Antibody Fv variants against a Streptosporangiales YD repeat-containing protein

The target was a YD repeat-containing protein from Streptosporangiales.

Target sequence: MPTYRIQPLEGSPRTVQALRFRSDDEHVYFEDRVQGSWQPVLELPLAEVQHVQRRLNETNGSWIWVTEPVRRMTL

Starting heavy and light chains, each numbered sequentially: VH: QVQLVQSGAEVKKPGASVKVSCKASGYNILFHTLNWMRQAPGQGLEWMGWIRPFFETTKYADKFQGRVTFTLDTSISTAYMELSRLRSDDTAVYYCARLQPGNSELDYWGQGTLVTVSS VL: DVVMTQSPLSLPVTLGQPASISCRSSQSLLDSYGDNNLHWYLQKPGQSPQLLIYKASNRASGVPDRFSGSGSGTDFTLKISRVEAEDVGVYYCMQYLQGTVTFGQGTKLEIK

The two are predicted to dock like this:
Amino acid sequence: MPTYRIQPLEGSPRTVQALRFRSDDEHVYFEDRVQGSWQPVLELPLAEVQHVQRRLNETNGSWIWVTEPVRRMTL
Amino acid sequence: QVQLVQSGAEVKKPGASVKVSCKASGYNILFHTLNWMRQAPGQGLEWMGWIRPFFETTKYADKFQGRVTFTLDTSISTAYMELSRLRSDDTAVYYCARLQPGNSELDYWGQGTLVTVSS
Amino acid sequence: DVVMTQSPLSLPVTLGQPASISCRSSQSLLDSYGDNNLHWYLQKPGQSPQLLIYKASNRASGVPDRFSGSGSGTDFTLKISRVEAEDVGVYYCMQYLQGTVTFGQGTKLEIK
């Protein structure tokens, strides 16, 4: 399960485990697969988020945080 | 099973404050916005505002701005609504309800807390 | 602010007959995804409200198929095809657009 770290505009970041991350013009969404469909498990307004990072495991048993692009999308 | 359990009924005098609790179980409180509503006797539902627990952001309806405070204790999965400077027309049943991410409906409601304000 | 107007406010119905409740919003509730952010709740006597219909037309889990929702934009309808005794209570429409919540005034359904 991927781990995301979300940095707010002020304060300490928090993490969430989710299968995927997406964003649109107003929100970022973290989603899991529930009964064969994608369901949001966390929704945050873009205005509350400075950046989103995903954990990438390295072959030496360590990990790094990779900043994900947060893009406006029209669906 | 998702459940929201609220604190018991309260009787208050005008000018006092009341703090209603809403304990969540069956889900992680951090991931769902909680809304607070009230219902005066014989009246309809009135929205008071919400708290988004993930970063503890809040929005208060204009009518309650300056009198209401929403807080959170994630260690015991409990949200609180505090209403100050109570008046007799604050007599109502107060509800917490969970917002479903993405769909924006209030899918689970607490059982309600009667607050009676009388002199 | 979005104003939600329900009609009728009082709805006496003969058992087994259909019922229809209207909800009109002062602004379009259609979002950029093509979803109508209008939800229906039933508050049975002495109980908390419970979700019936979300996003105008989707039945919540466990809601009987005699309940249906329709409409788009500013004009929405809840229908009960055959009213049963357990349907007694107050019905509310609700909108959640741009981070604020507004309820209709409520429609009290009674068996006559």
């Amino acid at each position: 399960m991927p781990t995301y770290r979300i940095q707010p505009l002020e304060g300490s970041p928090r993490t969430v485990q989710a299968l995927r991350f997406r964003s649109d013009d107003e929100h970022v969404y973290f989603e899991d697969r529930v009964q064969g469909s994608w369901q949001p498990v966390l929704e945050l307004p873009l205005a509350e988020v400075q950046h989103v990072q995903r954990r990438l495991n390295e072959t030496n048993g360590s990990w790094i945080w990779v900043t994900e692009p947060v893009r406006r999308m029209t669906l | 099973q998702v459940q929201l359990v609220q604190s018991g009924a309260e009787v208050k005098k005008p000018g006092a404050s009341v703090k209603v609790s809403c304990k969540a179980s069956g889900y992680n409180i951090l991931f769902h916005t909680l809304n607070w509503m009230r219902q005066a006797p014989g009246q309809g539902l009135e929205w008071m505002g919400w708290i988004r627990p993930f970063f503890e952001t809040t929005k208060y309806a204009d009518k309650f701005q300056g009198r209401v405070t929403f807080t959170l204790d994630t260690s015991i999965s409990t949200a609180y609504m505090e209403l100050s400077r109570l008046r007799s027309d604050d007599t109502a049943v107060y509800y917490c309800a969970r917002l479903q991410p993405g769909n924006s409906e209030l899918d689970y409601w607490g059982q309600g807390t009667l607050v009676t304000v009388s002199s | 602010d979005v104003v939600m107007t329900q009609s009728p406010l009082s709805l006496p119905v003969t058992l087994g007959q259909p019922a229809s409740i209207s909800c009109r919003s002062s602004q379009s509730l259609l979002d950029s995804y093509g979803d109508n952010n209008l939800h229906w709740y039933l508050q049975k006597p002495g109980q908390s409200p419970q979700l019936l219909i979300y996003k105008a037309s989707n039945r919540a889990s466990g809601v009987p198929d005699r309940f249906s929702g329709s409409g788009s934009g500013t004009d929405f309808t809840l229908k009960i095809s055959r009213v049963e005794a357990e349907d007694v209570g107050v019905y509310y429409c609700m909108q959640y657009l741009q981070g604020t919540v507004t309820f209709g005034q409520g429609t009290k359904l009674e068996i006559k």

All structures and effects on binding were computed, and none was tested by experiment.

Trial 1. Heavy R52Y diminished predicted binding relative to the starting design, which served as the first reference. Heavy Arg52, in CDR-H2, had lain against target Pro45 and formed a salt bridge with target Glu48. The tyrosine variant could not be placed reliably on the target. A rigid aromatic ring may have fitted poorly where the flexible arginine had been.

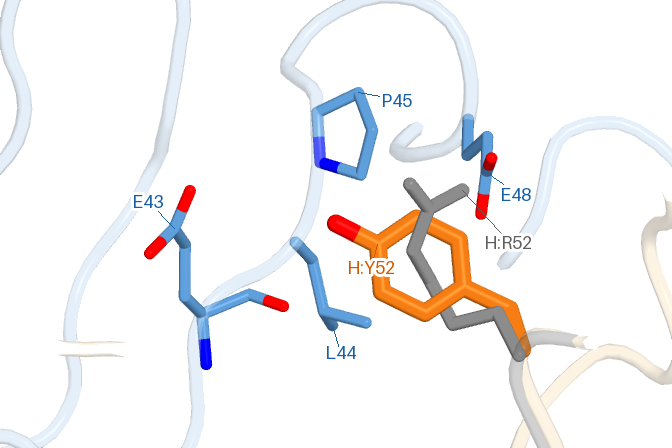
Heavy R52Y overlaid on the reference pose near target Glu43, Leu44, Pro45 and Glu48, with the old side chain gray, the new one orange and target residues blue. Dashes in these pictures mark polar contacts in a single prediction; the discussion ignores those that don't recur across predictions.

Trial 2. Relative to the reference, light Y33F was predicted to bind worse. Light Tyr33, in CDR-L1, had touched target Asp24 and hydrogen-bonded to it. Phenylalanine retained the ring without the hydroxyl, and its model gave no dependable binding position, suggesting that a hydrogen-bond donor suited this acidic loop residue better than a bare ring.

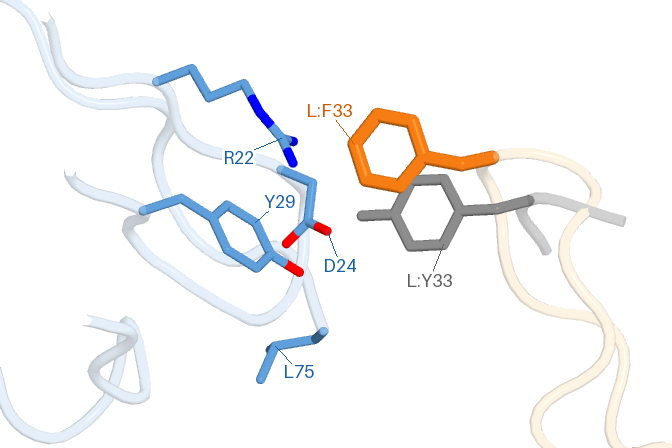
Light Y33F with target Arg22, Asp24, Tyr29 and Leu75.

Trial 3. Swapping in heavy T57G gave a weaker predicted binder. Heavy Thr57, in CDR-H2, had rested against target Glu48 and shared a hydrogen bond with it. With glycine, the arrangement of the complex was uncertain. Removing the small polar side chain probably cost that contact and may also have loosened the loop.

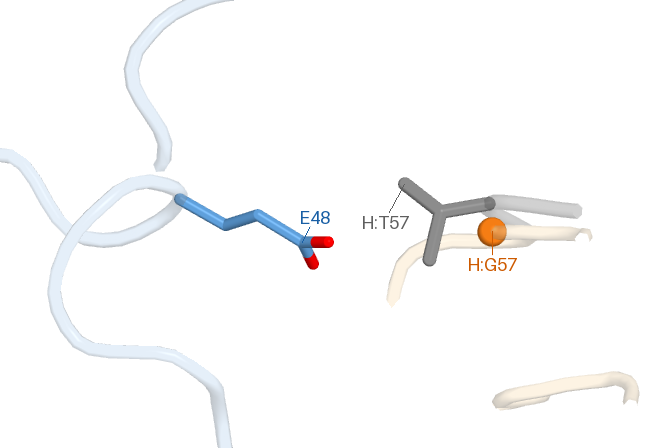
Heavy T57G beside target Glu48.

Trial 4. The heavy G102K variant showed reduced binding in the model. Heavy Gly102, in CDR-H3, had made a backbone hydrogen bond to target Glu43. Although lysine offered a complementary charge, no well-defined complex emerged. The close approach of the backbone may have left little room for a side chain.

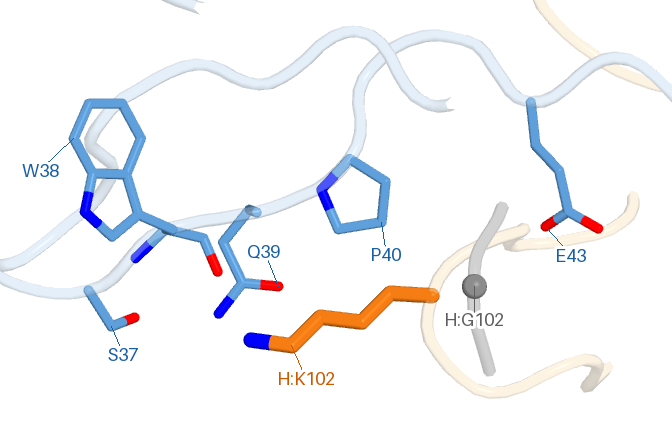
Heavy G102K superimposed on the reference pose, with target Ser37, Trp38, Gln39, Pro40 and Glu43.

Trial 5. With heavy G102F, computed binding was diminished. The swap put a large neutral ring on the residue whose backbone had bonded to target Glu43, and the binder's placement became unreliable. Since lysine and phenylalanine both fared poorly, added bulk or lost backbone freedom seemed a likelier cause than charge.

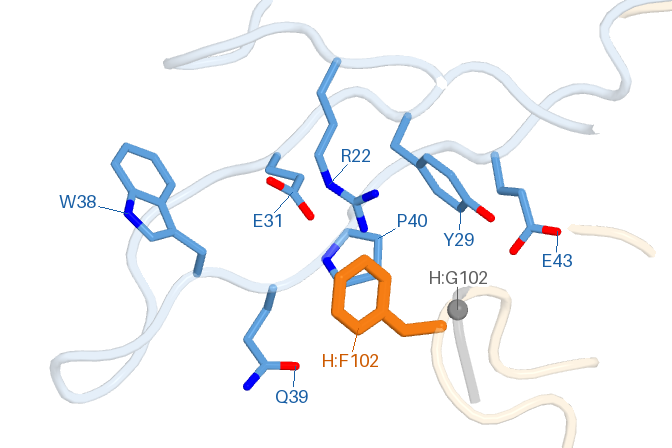
Heavy G102F laid onto the reference pose, with target Arg22, Tyr29, Glu31, Trp38, Gln39, Pro40 and Glu43.

Trial 6. Compared with the reference, heavy F31L was expected to bind better, and it was carried forward. Heavy Phe31, in CDR-H1, had contacted target Val16 and Leu42. Leucine kept only the Leu42 contact, but heavy Pro101 in CDR-H3 now reached that residue too. The smaller hydrophobic side chain may have let both loops settle around target Leu42.

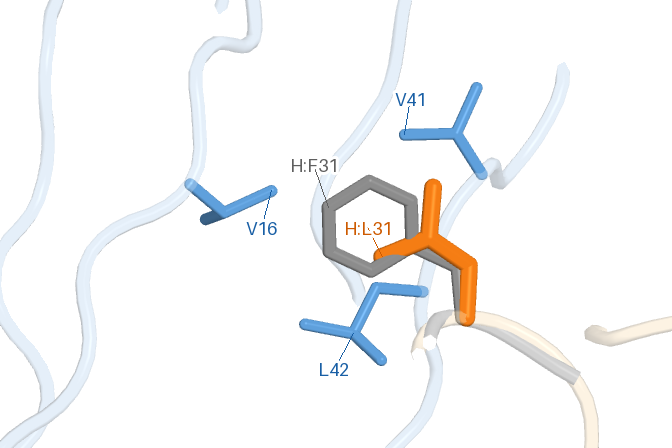
Heavy F31L with target Val16, Val41 and Leu42.

Trial 7. Introducing heavy F55G left a much weaker predicted binder. Heavy Phe55, in CDR-H2, had covered target Ile6, Pro8 and Arg14, whereas the glycine variant had no trustworthy bound position. Deleting the side chain probably left this largely nonpolar strand surface uncovered and made the loop more mobile.

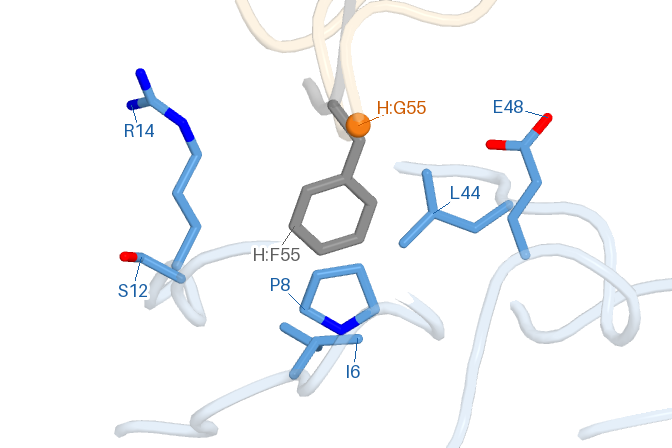
Heavy F55G overlaid on the reference pose, with target Ile6, Pro8, Ser12, Arg14, Leu44 and Glu48.

Trial 8. The heavy G102I variant showed greatly reduced predicted binding. Its model was too uncertain to show whether the backbone bond to target Glu43 survived. Isoleucine branches next to the main chain and disfavors many conformations open to glycine, so it may have distorted this part of CDR-H3.

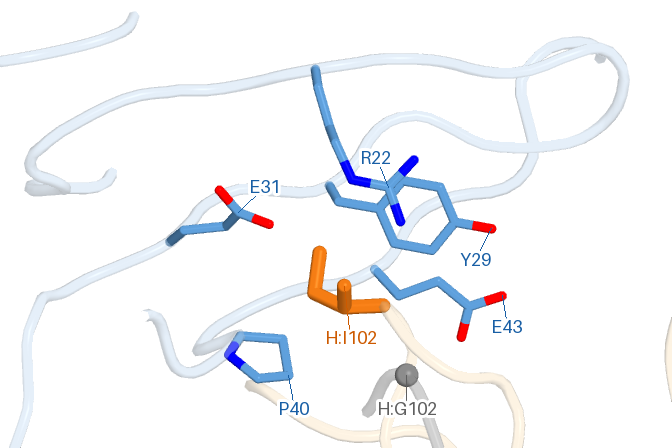
Heavy G102I with target Arg22, Tyr29, Glu31, Pro40 and Glu43.

Trial 9. Heavy L31I sharply diminished modelled binding. Heavy Leu31 had leaned on target Leu42, but the isoleucine variant could not be positioned with confidence. The two side chains share their size and nonpolar character, which pointed to shape: branching nearer the backbone may have crowded the loop or misdirected the side chain.

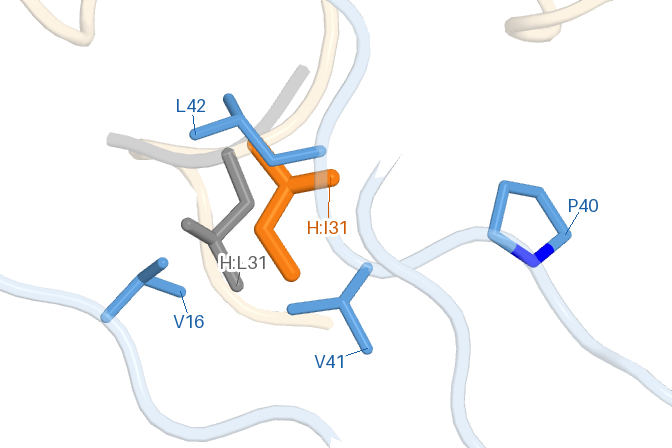
Heavy L31I with target Val16, Pro40, Val41 and Leu42.

Trial 10. Against the reference, heavy G102L was predicted to bind far worse. Where glycine had brought its backbone up to target Glu43, leucine yielded no reliable complex. Moving the branch point outward from that of isoleucine brought no rescue, consistent with a site that had little tolerance for any large side chain.

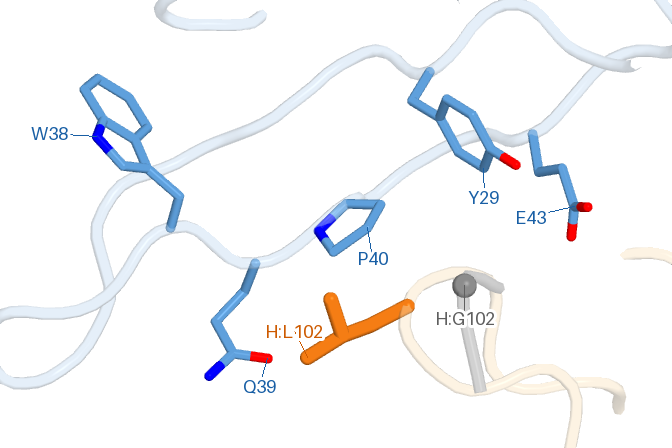
Heavy G102L with target Tyr29, Trp38, Gln39, Pro40 and Glu43.

Trial 11. With heavy R52I swapped in, predicted binding ended up about the same, and the reference was retained. Isoleucine still touched target Pro45 but gave up the salt bridge and packing with target Glu48. Heavy Trp50 and Phe55 now met Glu48, and heavy Phe55 gained a backbone hydrogen bond to target Arg14. Meanwhile, heavy Leu31 lost its contact with target Leu42, and light Tyr33 its hydrogen bond to target Asp24. These shifts apparently balanced out, so the salt bridge seemed replaceable in this setting.

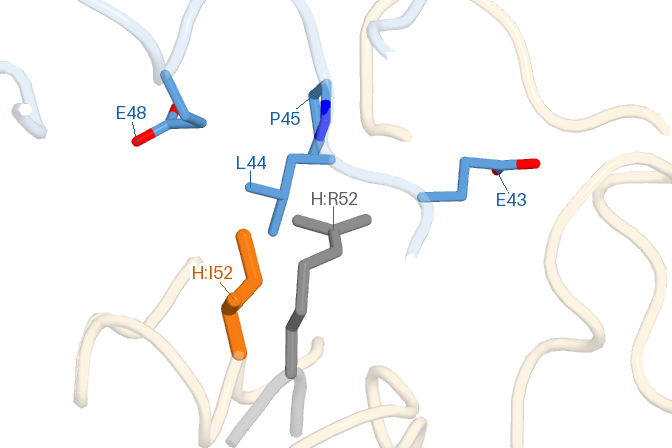
Heavy R52I with target Glu43, Leu44, Pro45 and Glu48.

Trial 12. The heavy F55V variant showed greatly improved predicted binding and became the reference. Phenylalanine had lain over target Ile6, Pro8 and Arg14; valine kept Pro8 and exchanged the other two for target Leu44 and Glu48. Taken with the glycine result, this suggested that the position needed some nonpolar bulk, but that a compact side chain seated CDR-H2 better than a ring did.

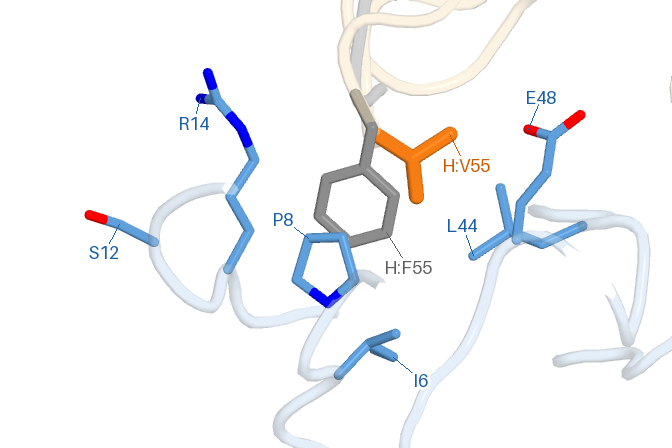
Heavy F55V with target Ile6, Pro8, Ser12, Arg14, Leu44 and Glu48.

Trial 13. Heavy L99K enhanced computed binding and was kept in the reference. Heavy Leu99, in CDR-H3, had made no consistent contact with the target, whereas lysine formed a salt bridge with target Glu43. Its length and positive charge probably explained the gain, supplying a charged partner for an acidic residue already engaged by the backbone of heavy Gly102.

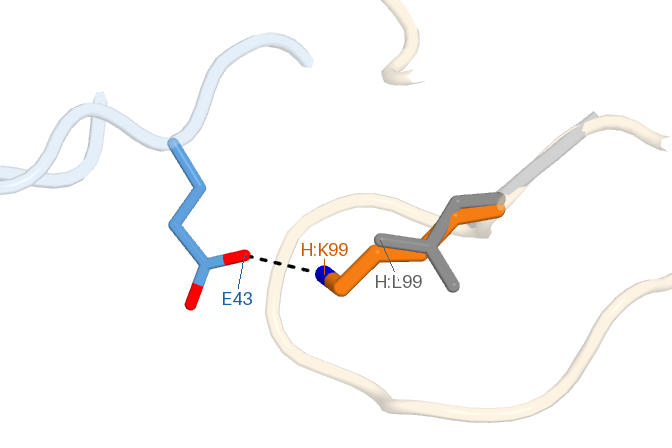
Heavy L99K beside target Glu43.

Trial 14. Relative to the reference, heavy F54W was expected to bind worse. At this CDR-H2 position, both rings contacted target Ile6, Arg14, Thr15, Val16, Leu42 and Leu44, and the backbone hydrogen bond to Arg14 persisted. The neighboring heavy Val55, however, lost touch with target Leu44. The larger indole may have nudged its neighbor away without reaching any new partner itself.

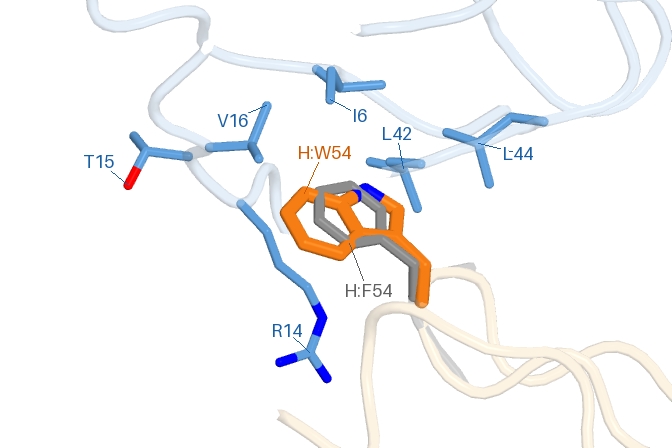
Heavy F54W with target Ile6, Arg14, Thr15, Val16, Leu42 and Leu44.

Trial 15. Swapping in heavy R52G produced a far weaker predicted binder. In the reference, heavy Arg52 ran along target Leu44 and Pro45 and paired with target Glu48. The glycine variant had no clearly defined binding position. Unlike the isoleucine tolerated earlier, glycine removed the nonpolar surface along with the charge, which may account for the large drop, although the two swaps were made in different references.

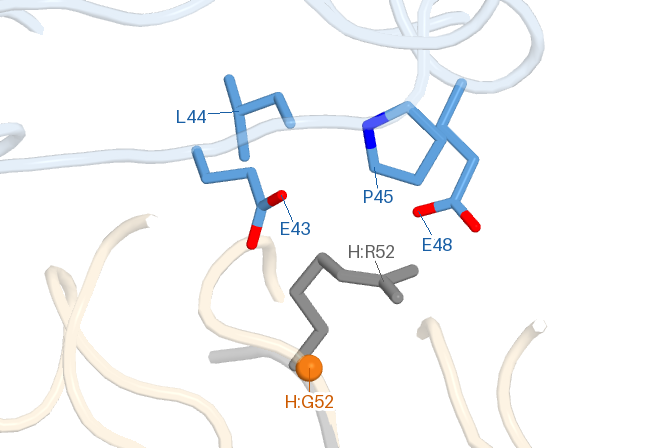
Heavy R52G superimposed on the reference pose, with target Glu43, Leu44, Pro45 and Glu48.

Trial 16. The heavy R52K variant showed reduced modelled binding and was not adopted. Lysine stayed against target Pro45 but lost both the contact with target Leu44 and the salt bridge to target Glu48. Positive charge alone therefore appeared insufficient, perhaps because lysine lacks the reach and broad guanidinium group of arginine.

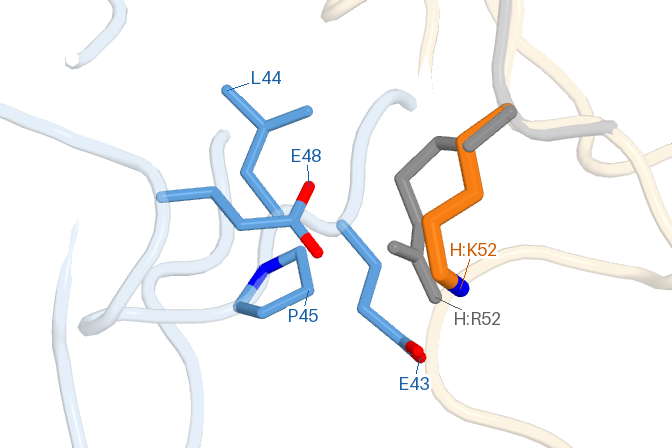
Heavy R52K with target Glu43, Leu44, Pro45 and Glu48.

The best design overall was the reference established in trial 13. It combined heavy F31L, F55V and L99K with an unchanged light chain, and it was predicted to bind far better than the start.

Final sequences: VH: QVQLVQSGAEVKKPGASVKVSCKASGYNILLHTLNWMRQAPGQGLEWMGWIRPFVETTKYADKFQGRVTFTLDTSISTAYMELSRLRSDDTAVYYCARKQPGNSELDYWGQGTLVTVSS VL: DVVMTQSPLSLPVTLGQPASISCRSSQSLLDSYGDNNLHWYLQKPGQSPQLLIYKASNRASGVPDRFSGSGSGTDFTLKISRVEAEDVGVYYCMQYLQGTVTFGQGTKLEIK

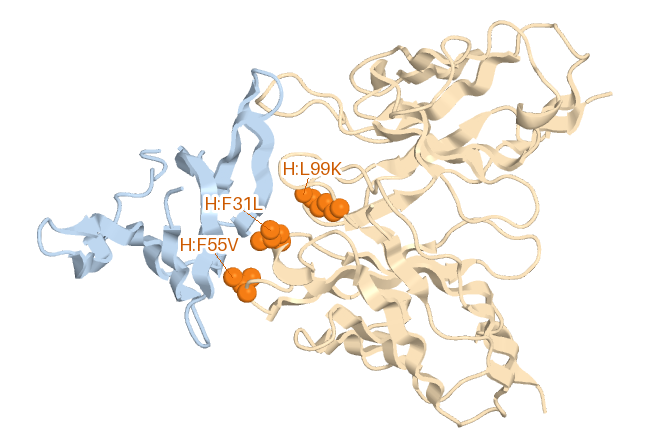
The whole final complex, with the target pale blue, the binder pale orange and the side chains changed by heavy F31L, F55V and L99K as orange spheres.

Overall, the predictions favored closely sized hydrophobic side chains against the target's strands. Heavy Phe54 spanned the patch around target Ile6, Val16, Leu42 and Leu44, with a compact valine at heavy 55 beside it on target Pro8 and Leu44. Leucine was preferred at heavy 31, where it shared target Leu42 with heavy Pro101.

Around this patch, the models favored polar partners for the target's acidic residues: heavy Arg52 and Thr57 for Glu48, heavy Lys99 and the backbone of heavy Gly102 for Glu43, and light Tyr33 for Asp24. In the final design, that tyrosine also hydrogen-bonded to target Arg22. Heavy Leu30 touched target Arg14 and heavy Glu56 formed a salt bridge with it, but these positions, like heavy Pro101, were never varied.

The predictions argued against large side chains at heavy 102, glycine at heavy 52, 55 or 57, and removal of the hydroxyl at light 33. At heavy 52, tyrosine was disfavored and isoleucine only matched arginine. Chemical similarity was a poor guide: isoleucine for leucine at heavy 31, tryptophan for phenylalanine at heavy 54 and lysine for arginine at heavy 52 all lowered predicted binding.